# Single replacements in a nanobody designed against SdhE

The target is the FAD assembly factor SdhE from Aeromonadales.

Target sequence: MQDIEWGKIKWQSRRGMRELDLMLLPFVEHDLPNMDEAAVDAYIDLLKATDLELFRWLHGSAEPDSKSRKDMIATIIKCHEGRKGREGV

Starting nanobody, numbered sequentially along the chain: QVQLVESGGGLVQAGGSLRLSCAASGFTISTNQVGWYRQAPGKEREFVAAIDGREGDTYYADSVKGRFTISRDNAKNTVYLQMNSLKPEDTAVYYCAVRIYEEGSNPDEPLYWGQGTQVTVSS

Predicted structure:
Amino acid sequence: MQDIEWGKIKWQSRRGMRELDLMLLPFVEHDLPNMDEAAVDAYIDLLKATDLELFRWLHGSAEPDSKSRKDMIATIIKCHEGRKGREGV
Amino acid sequence: QVQLVESGGGLVQAGGSLRLSCAASGFTISTNQVGWYRQAPGKEREFVAAIDGREGDTYYADSVKGRFTISRDNAKNTVYLQMNSLKPEDTAVYYCAVRIYEEGSNPDEPLYWGQGTQVTVSS
């Protein structure tokens, strides 16, 4: 297995949209390190997508055409919702 | 328009230090991501370090973490790379590049690049 370049992954998770940063940066910092190498590889592949694609996928207005990307999107959403705890009013 | 001018490269012995500078014009470094990249002969250009514009968050490739420090001076619109404990494998042309946050941008493809500055580390 190749060494995981965490510094690069964190760097690639910083996007041009605040909405993406709010979901991706906590995920890479706190959730992804607890997952296996297959999840890390899927996340790295997901980061090759554009900001607009990621935004649409993470907000449910479109789906990726690969199962790997669909599963990773679902994982990110689940982790985000779990961490957020659905803040009360 | 957007310009990035690197300086501070040179020849240094292993274990030595160099400080690279990237003077920016045409954009504000405090609201954009500026990074350092390097390309050794026969290798692909690789990420070295970046500083995020708003809060000054820093990112490092694992191969340089602990040895290199990225910083900035917003008043001078200049980004720095302090390189300590240099090794022969750090020998490369070092490029400064900026990603101006735009919808659709990809962090692997910064929009504007400097000319590069040579760093050579002798053993």

All structures and outcomes described here are predictions from a structural model, unverified by measurement.

## 1. Mutant D108H

The predicted interaction between the target and the D108H mutant benefits. In the binder's CDR3 loop, Asp108 packs against and hydrogen-bonds to target Gln12 alone. His108 packs against both Trp11 and Gln12, and forms hydrogen bonds to Trp11 and to the backbone of Trp11, Gln12 and Arg14. Its compact, polar ring seems well suited to this stretch. Binder Tyr101 also gains a hydrogen bond to target Asp51, while Gln33 loses one to Trp11. This mutant becomes the template.

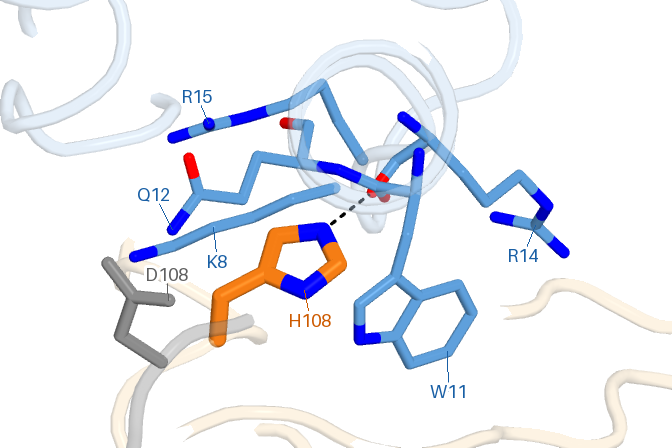
Position 108 in D108H, with the old side chain gray, the new one orange, and target residues including Trp11, Gln12 and Arg14 blue. Dashes in these pictures mark polar contacts in a single prediction; only those that persist from model to model count as bonds in the text.

## 2. Mutant A50E

The A50E replacement probably makes a far worse binder. Ala50 in CDR2 rests against target Trp11, whereas the glutamate mutant cannot be placed reliably on the target. A longer, charged side chain plausibly has no room beside the indole ring.

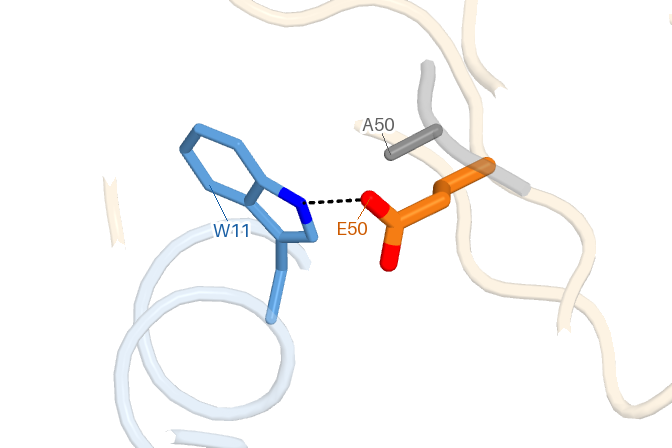
The A50E replacement beside target Trp11.

## 3. Mutant H108Y

In this model, H108Y appears to leave the binder worse at binding the target. Tyr108 lies against target Gln12, Leu47 and Lys48, but makes none of the histidine's hydrogen bonds and loses its contact with Trp11. Binder Tyr101 also parts from target Asp51. Aromatic character alone seems insufficient at position 108.

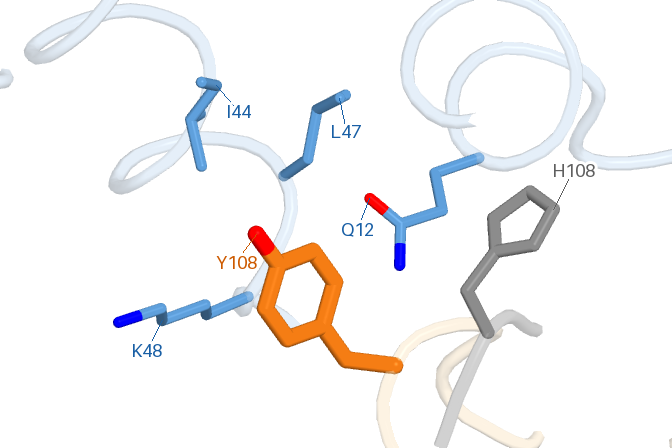
H108Y near target Gln12, Leu47 and Lys48, with the old binder overlaid on the new pose.

## 4. Mutant E55D

The replacement modeled here is E55D, and it appears to enhance binding. Glu55 in CDR2 has no lasting contact with the target, but the shorter Asp55 forms a salt bridge with target Arg14. Binder Asp57 gains a salt bridge to the same arginine, and Arg54 a hydrogen bond to the backbone of target Arg15. The shorter side chain probably positions its charge better. This mutant, carrying D108H+E55D, becomes the template.

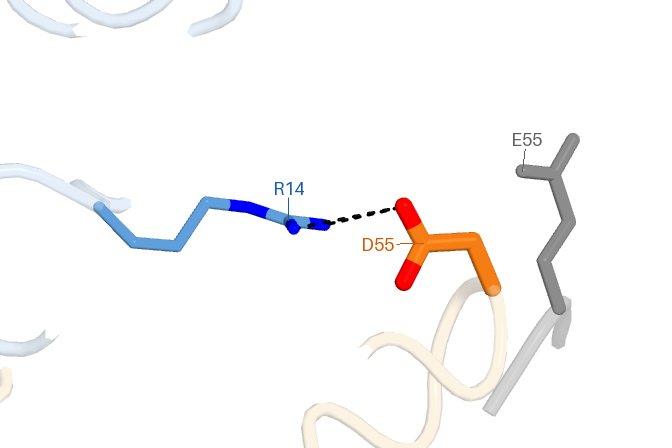
The E55D replacement with target Arg14.

## 5. Mutant P107A

When the binder is modified by P107A, its predicted affinity falls. Pro107 in CDR3 packs against target Arg15, which the smaller alanine only grazes, and neighboring Asn106 loses its hydrogen bond to that arginine. Proline may both supply contact surface and hold the loop in shape.

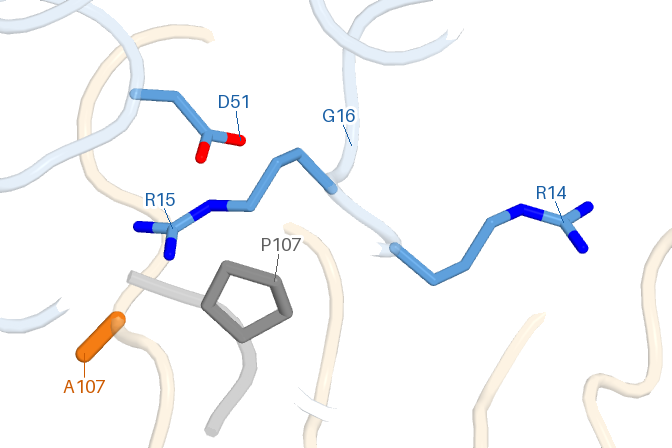
P107A with target Arg14, Arg15, Gly16 and Asp51.

## 6. Mutant G104N

The modeled interaction with the target probably suffers in the G104N mutant, though the result is uncertain. Gly104 in CDR3 forms backbone-to-backbone hydrogen bonds with target Asp51 and Leu52, whereas Asn104 keeps no consistent contact. Glycine may allow a close approach or a backbone conformation that asparagine disfavors.

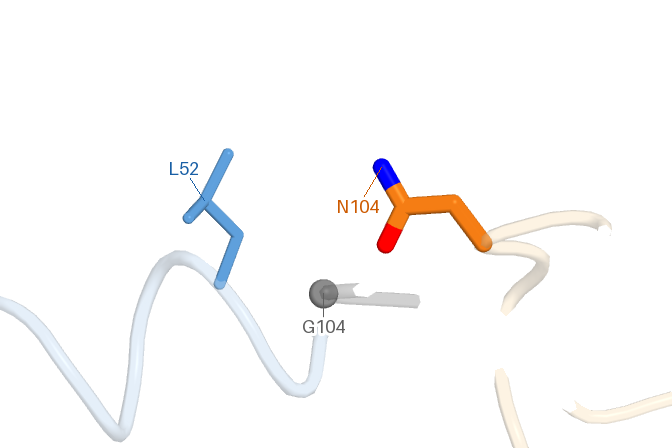
G104N near target Leu52, with the old binder overlaid on the new pose.

## 7. Mutant P107Q

The P107Q mutant is predicted to be a worse binder. Gln107 lies against target Thr50 instead of Arg15, and the bond from binder Asn106 to Arg15 disappears. Binder His108 picks up contacts with target Leu47 and Lys48, suggesting that the loop shifts without its proline.

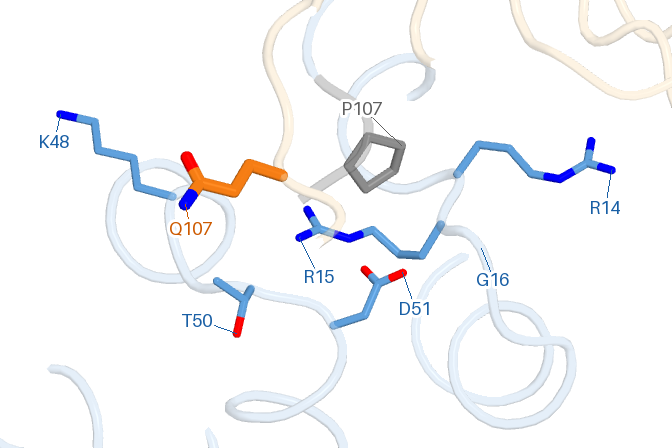
P107Q with target residues including Arg15, Lys48 and Thr50.

## 8. Mutant D52Y

In the model, D52Y leaves the binder less able to bind the target. Asp52 in CDR2 forms a salt bridge with target Arg14. Tyr52 packs against Trp11 and Arg14 and hydrogen-bonds to the Arg15 backbone, but it carries no charge, and binder Arg54 loses its own bond to that backbone. The added surface apparently does not make up for these losses.

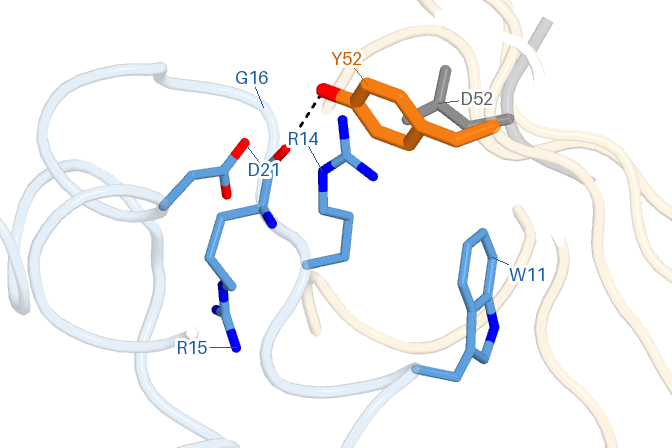
D52Y with target residues including Trp11, Arg14 and Arg15.

## 9. Mutant Y59I

Here Y59I is modeled, and it appears to impair binding severely. Tyr59 in CDR2 lies against target Lys10, Trp11 and Arg14 and hydrogen-bonds to Arg14. With isoleucine, no dependable binding pose emerges. A short, branched side chain presumably cannot span these three residues, and it offers no hydrogen bond.

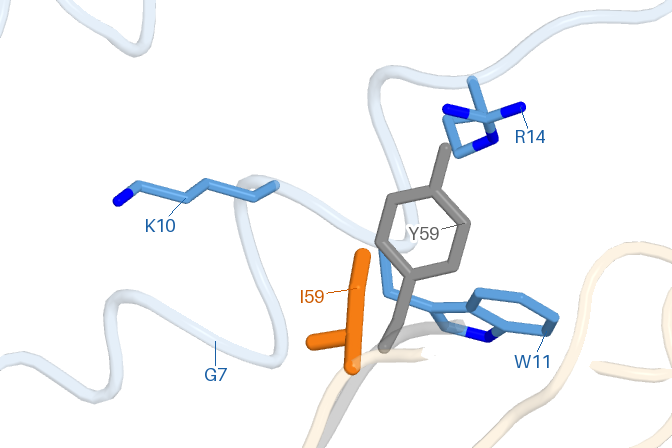
Y59I with target Gly7, Lys10, Trp11 and Arg14.

## 10. Mutant Y59R

With the Y59R replacement, computed affinity falls sharply. Arg59 packs against target Gly7, Lys10 and Trp11 and reaches Glu29 for a salt bridge. However, it loses the tyrosine's hydrogen bond and brings positive charge close to Lys10 and Arg14, which probably repel it. Binder Asp62 also loses its bonds to the backbone of target Trp6 and Gly7.

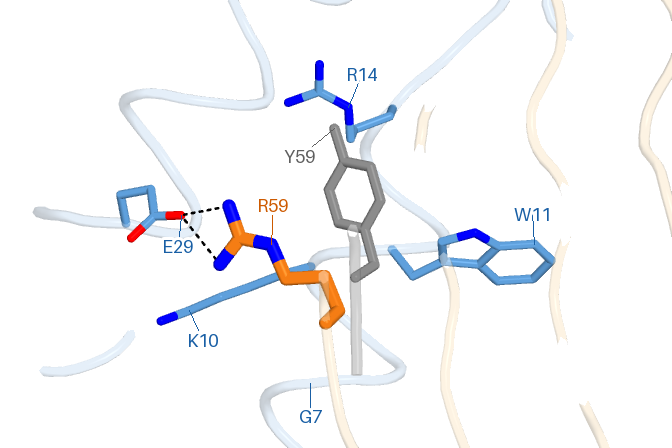
Y59R with target residues including Lys10, Trp11, Arg14 and Glu29.

## 11. Mutant Y59L

The predicted interaction between the target and the Y59L mutant suffers greatly. As with isoleucine, the model finds no convincing pose. Together, the three replacements suggest that neither hydrophobicity nor length substitutes for the tyrosine's flat ring and hydroxyl group.

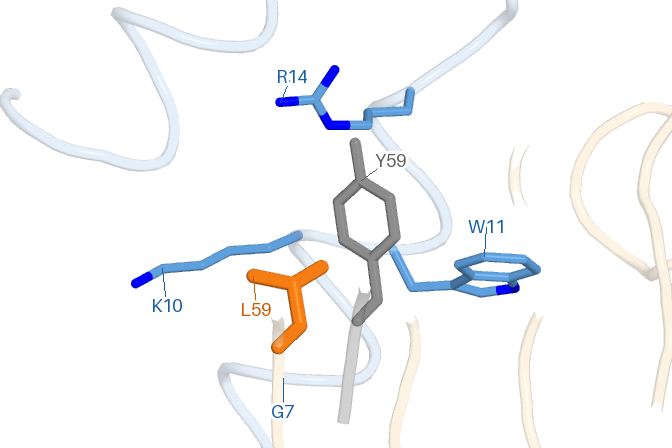
Y59L with target Gly7, Lys10, Trp11 and Arg14.

## 12. Mutant Q33W

The Q33W replacement is expected to give a worse binder. In the template, Gln33 in CDR1 only brushes target Arg14 and Arg15. Trp33 packs against both, as well as Gly16, while binder Asn106 loses its bond to Arg15. The bulky ring may disturb the polar contacts nearby, but the contacts do not clearly explain the result.

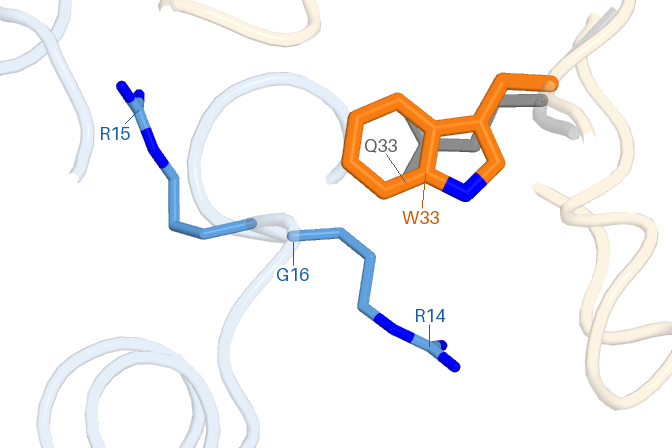
Q33W with target Arg14, Arg15 and Gly16.

## 13. Mutant P107H

In this model, P107H appears to make the binder worse at engaging the target. His107 makes only glancing contact with target Arg15, Lys48 and Thr50, and binder Asn106 again loses its bond to Arg15. A different ring evidently does not reproduce the fit of proline.

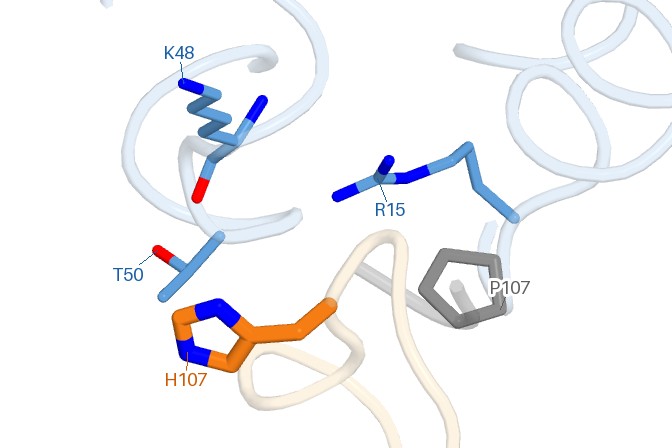
P107H near target Arg15, Lys48 and Thr50, with the old binder overlaid on the new pose.

## 14. Mutant E103Y

The change modeled in this case is E103Y, and it appears to weaken binding. Glu103 in CDR3 has no persistent partner on the target, whereas Tyr103 packs against target Met17 and Leu52. No contact is lost elsewhere, so the contacts leave this outcome unexplained.

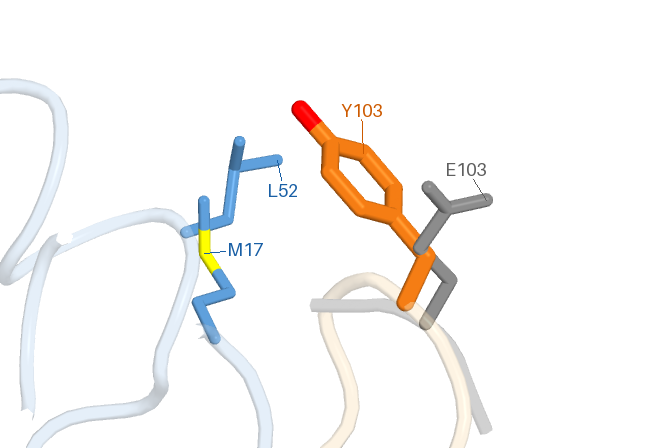
E103Y with target Met17 and Leu52.

## 15. Mutant P107L

Modifying the binder by P107L lowers its predicted affinity. Leu107 still packs against target Arg15, yet binder Asn106 loses its bond to that residue and His108 no longer packs against target Gln12. Since preserving the Arg15 contact is not enough, proline's backbone constraint is a likely reason why it outperforms alanine, glutamine, histidine and leucine.

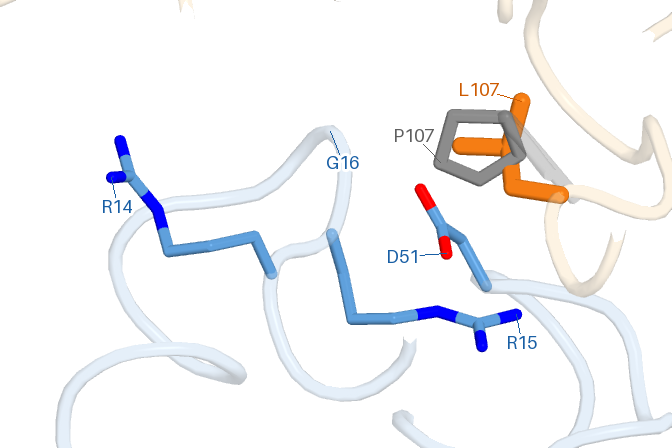
P107L with target Arg14, Arg15, Gly16 and Asp51.

## 16. Mutant R54K

The computed interaction with the target suffers heavily in the R54K mutant. Arg54 in CDR2 hydrogen-bonds to the backbone of target Arg15, despite lying near the like charge of Arg14. Lys54 merely skims Gly16, and binder Asp57 and Tyr59 lose their salt bridge and hydrogen bond to Arg14. As the charge is unchanged, the guanidinium group's reach and bonding geometry probably matter.

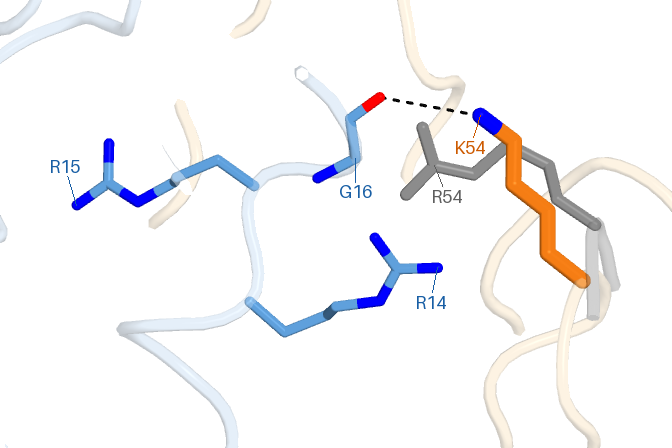
R54K with target Arg14, Arg15 and Gly16.

## 17. Mutant N106R

The N106R replacement is probably a neutral change. Asn106 in CDR3 hydrogen-bonds to target Arg15 and to the backbone of Leu47, Lys48 and Ala49, whereas Arg106 only grazes Thr50. Binder His108 takes over the packing against Arg15 from Pro107. The contacts do not explain this tolerance, which cautions against blaming earlier declines on the Asn106 bond alone. The template retains asparagine.

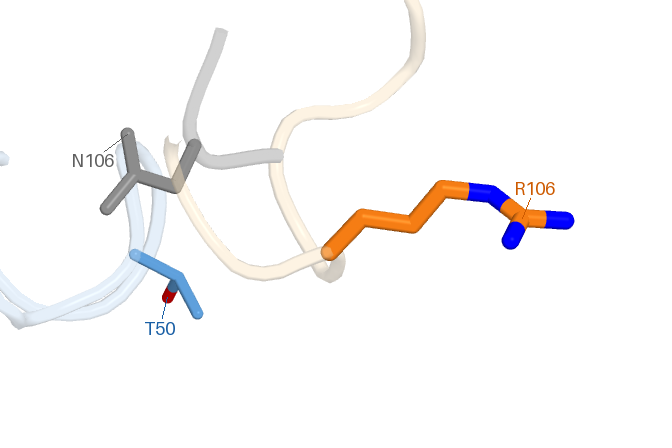
N106R near target Thr50, with the old binder overlaid on the new pose.

## 18. Mutant D55N

In this model, D55N appears to leave the binder poorer at binding the target. Asparagine matches aspartate in size but lacks its charge, and the salt bridge with target Arg14 gives way to marginal contact. Binder Asp57 and Tyr59 also lose their bonds to Arg14. Taken with the glutamate result, this suggests that position 55 needs both a negative charge and a short side chain.

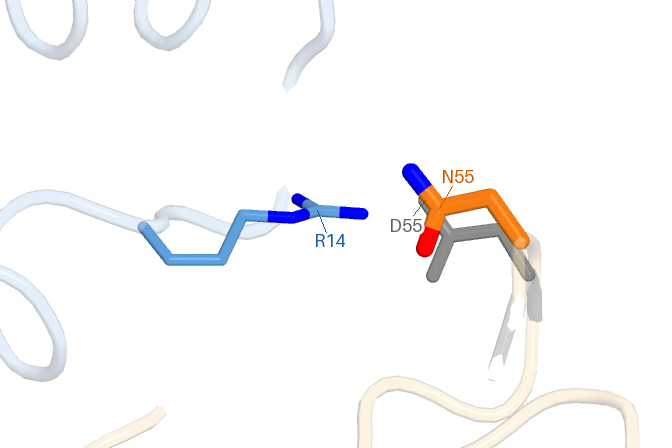
D55N with target Arg14.

## 19. Mutant H108L

When H108L is modeled, it appears to impair binding. Like tyrosine, Leu108 settles against target Gln12, Leu47 and Lys48, giving up the packing against Trp11 and the hydrogen bonds to the target backbone. These bonds, which aspartate also lacks, are the likely advantage of histidine.

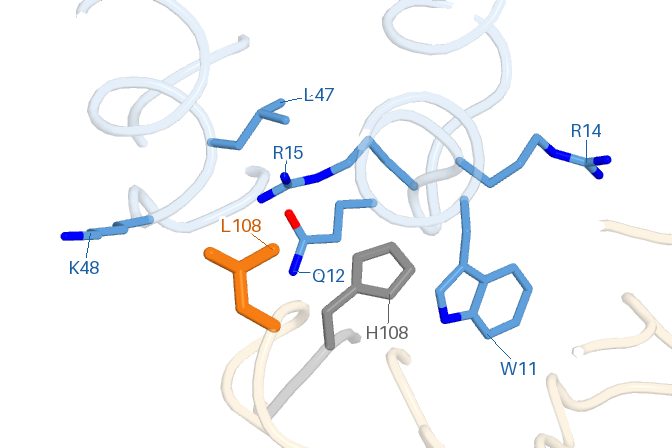
H108L with target residues including Trp11, Gln12, Leu47 and Lys48.

## The best design and what the target favors

The best design carries E55D+D108H. It is predicted to bind far better than the starting nanobody, and its interface is modeled with moderate confidence.

Final sequence: QVQLVESGGGLVQAGGSLRLSCAASGFTISTNQVGWYRQAPGKEREFVAAIDGRDGDTYYADSVKGRFTISRDNAKNTVYLQMNSLKPEDTAVYYCAVRIYEEGSNPHEPLYWGQGTQVTVSS

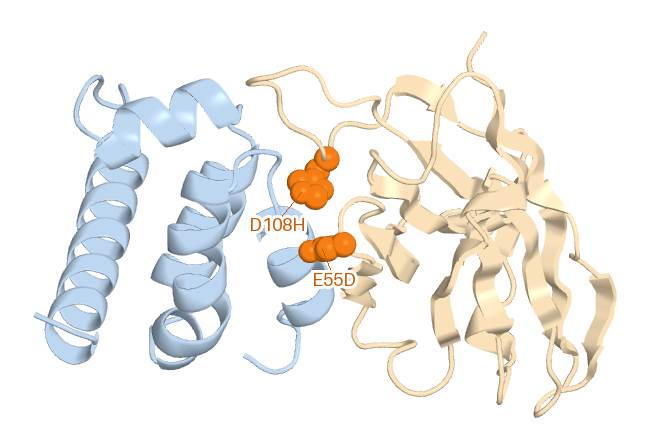
The whole final complex, with the target pale blue, the binder pale orange, and the side chains changed by E55D+D108H as orange spheres.

The predictions favor a binder organized around target Trp11 and Arg14. Trp11 is contacted by binder Tyr37 and Phe47 from the framework, a small Ala50, and the rings of Tyr59 and His108. Arg14 is best met by short acidic side chains, Asp52, Asp55 and Asp57, together with a hydrogen bond from Tyr59.

The target's backbone also matters, with histidine favored at binder position 108 and arginine at 54 for bonding to it. In CDR3, the predictions favor proline at 107 against target Arg15 and, less certainly, glycine at 104 beside target Asp51 and Leu52, while position 106 tolerates arginine.

The predictions argue most strongly against glutamate at binder position 50, aliphatic or positive side chains at 59, and lysine at 54. They also disfavor removing negative charge around target Arg14, or adding aromatic bulk at binder positions 33, 52 and 103, where extra contact comes with weaker predicted binding.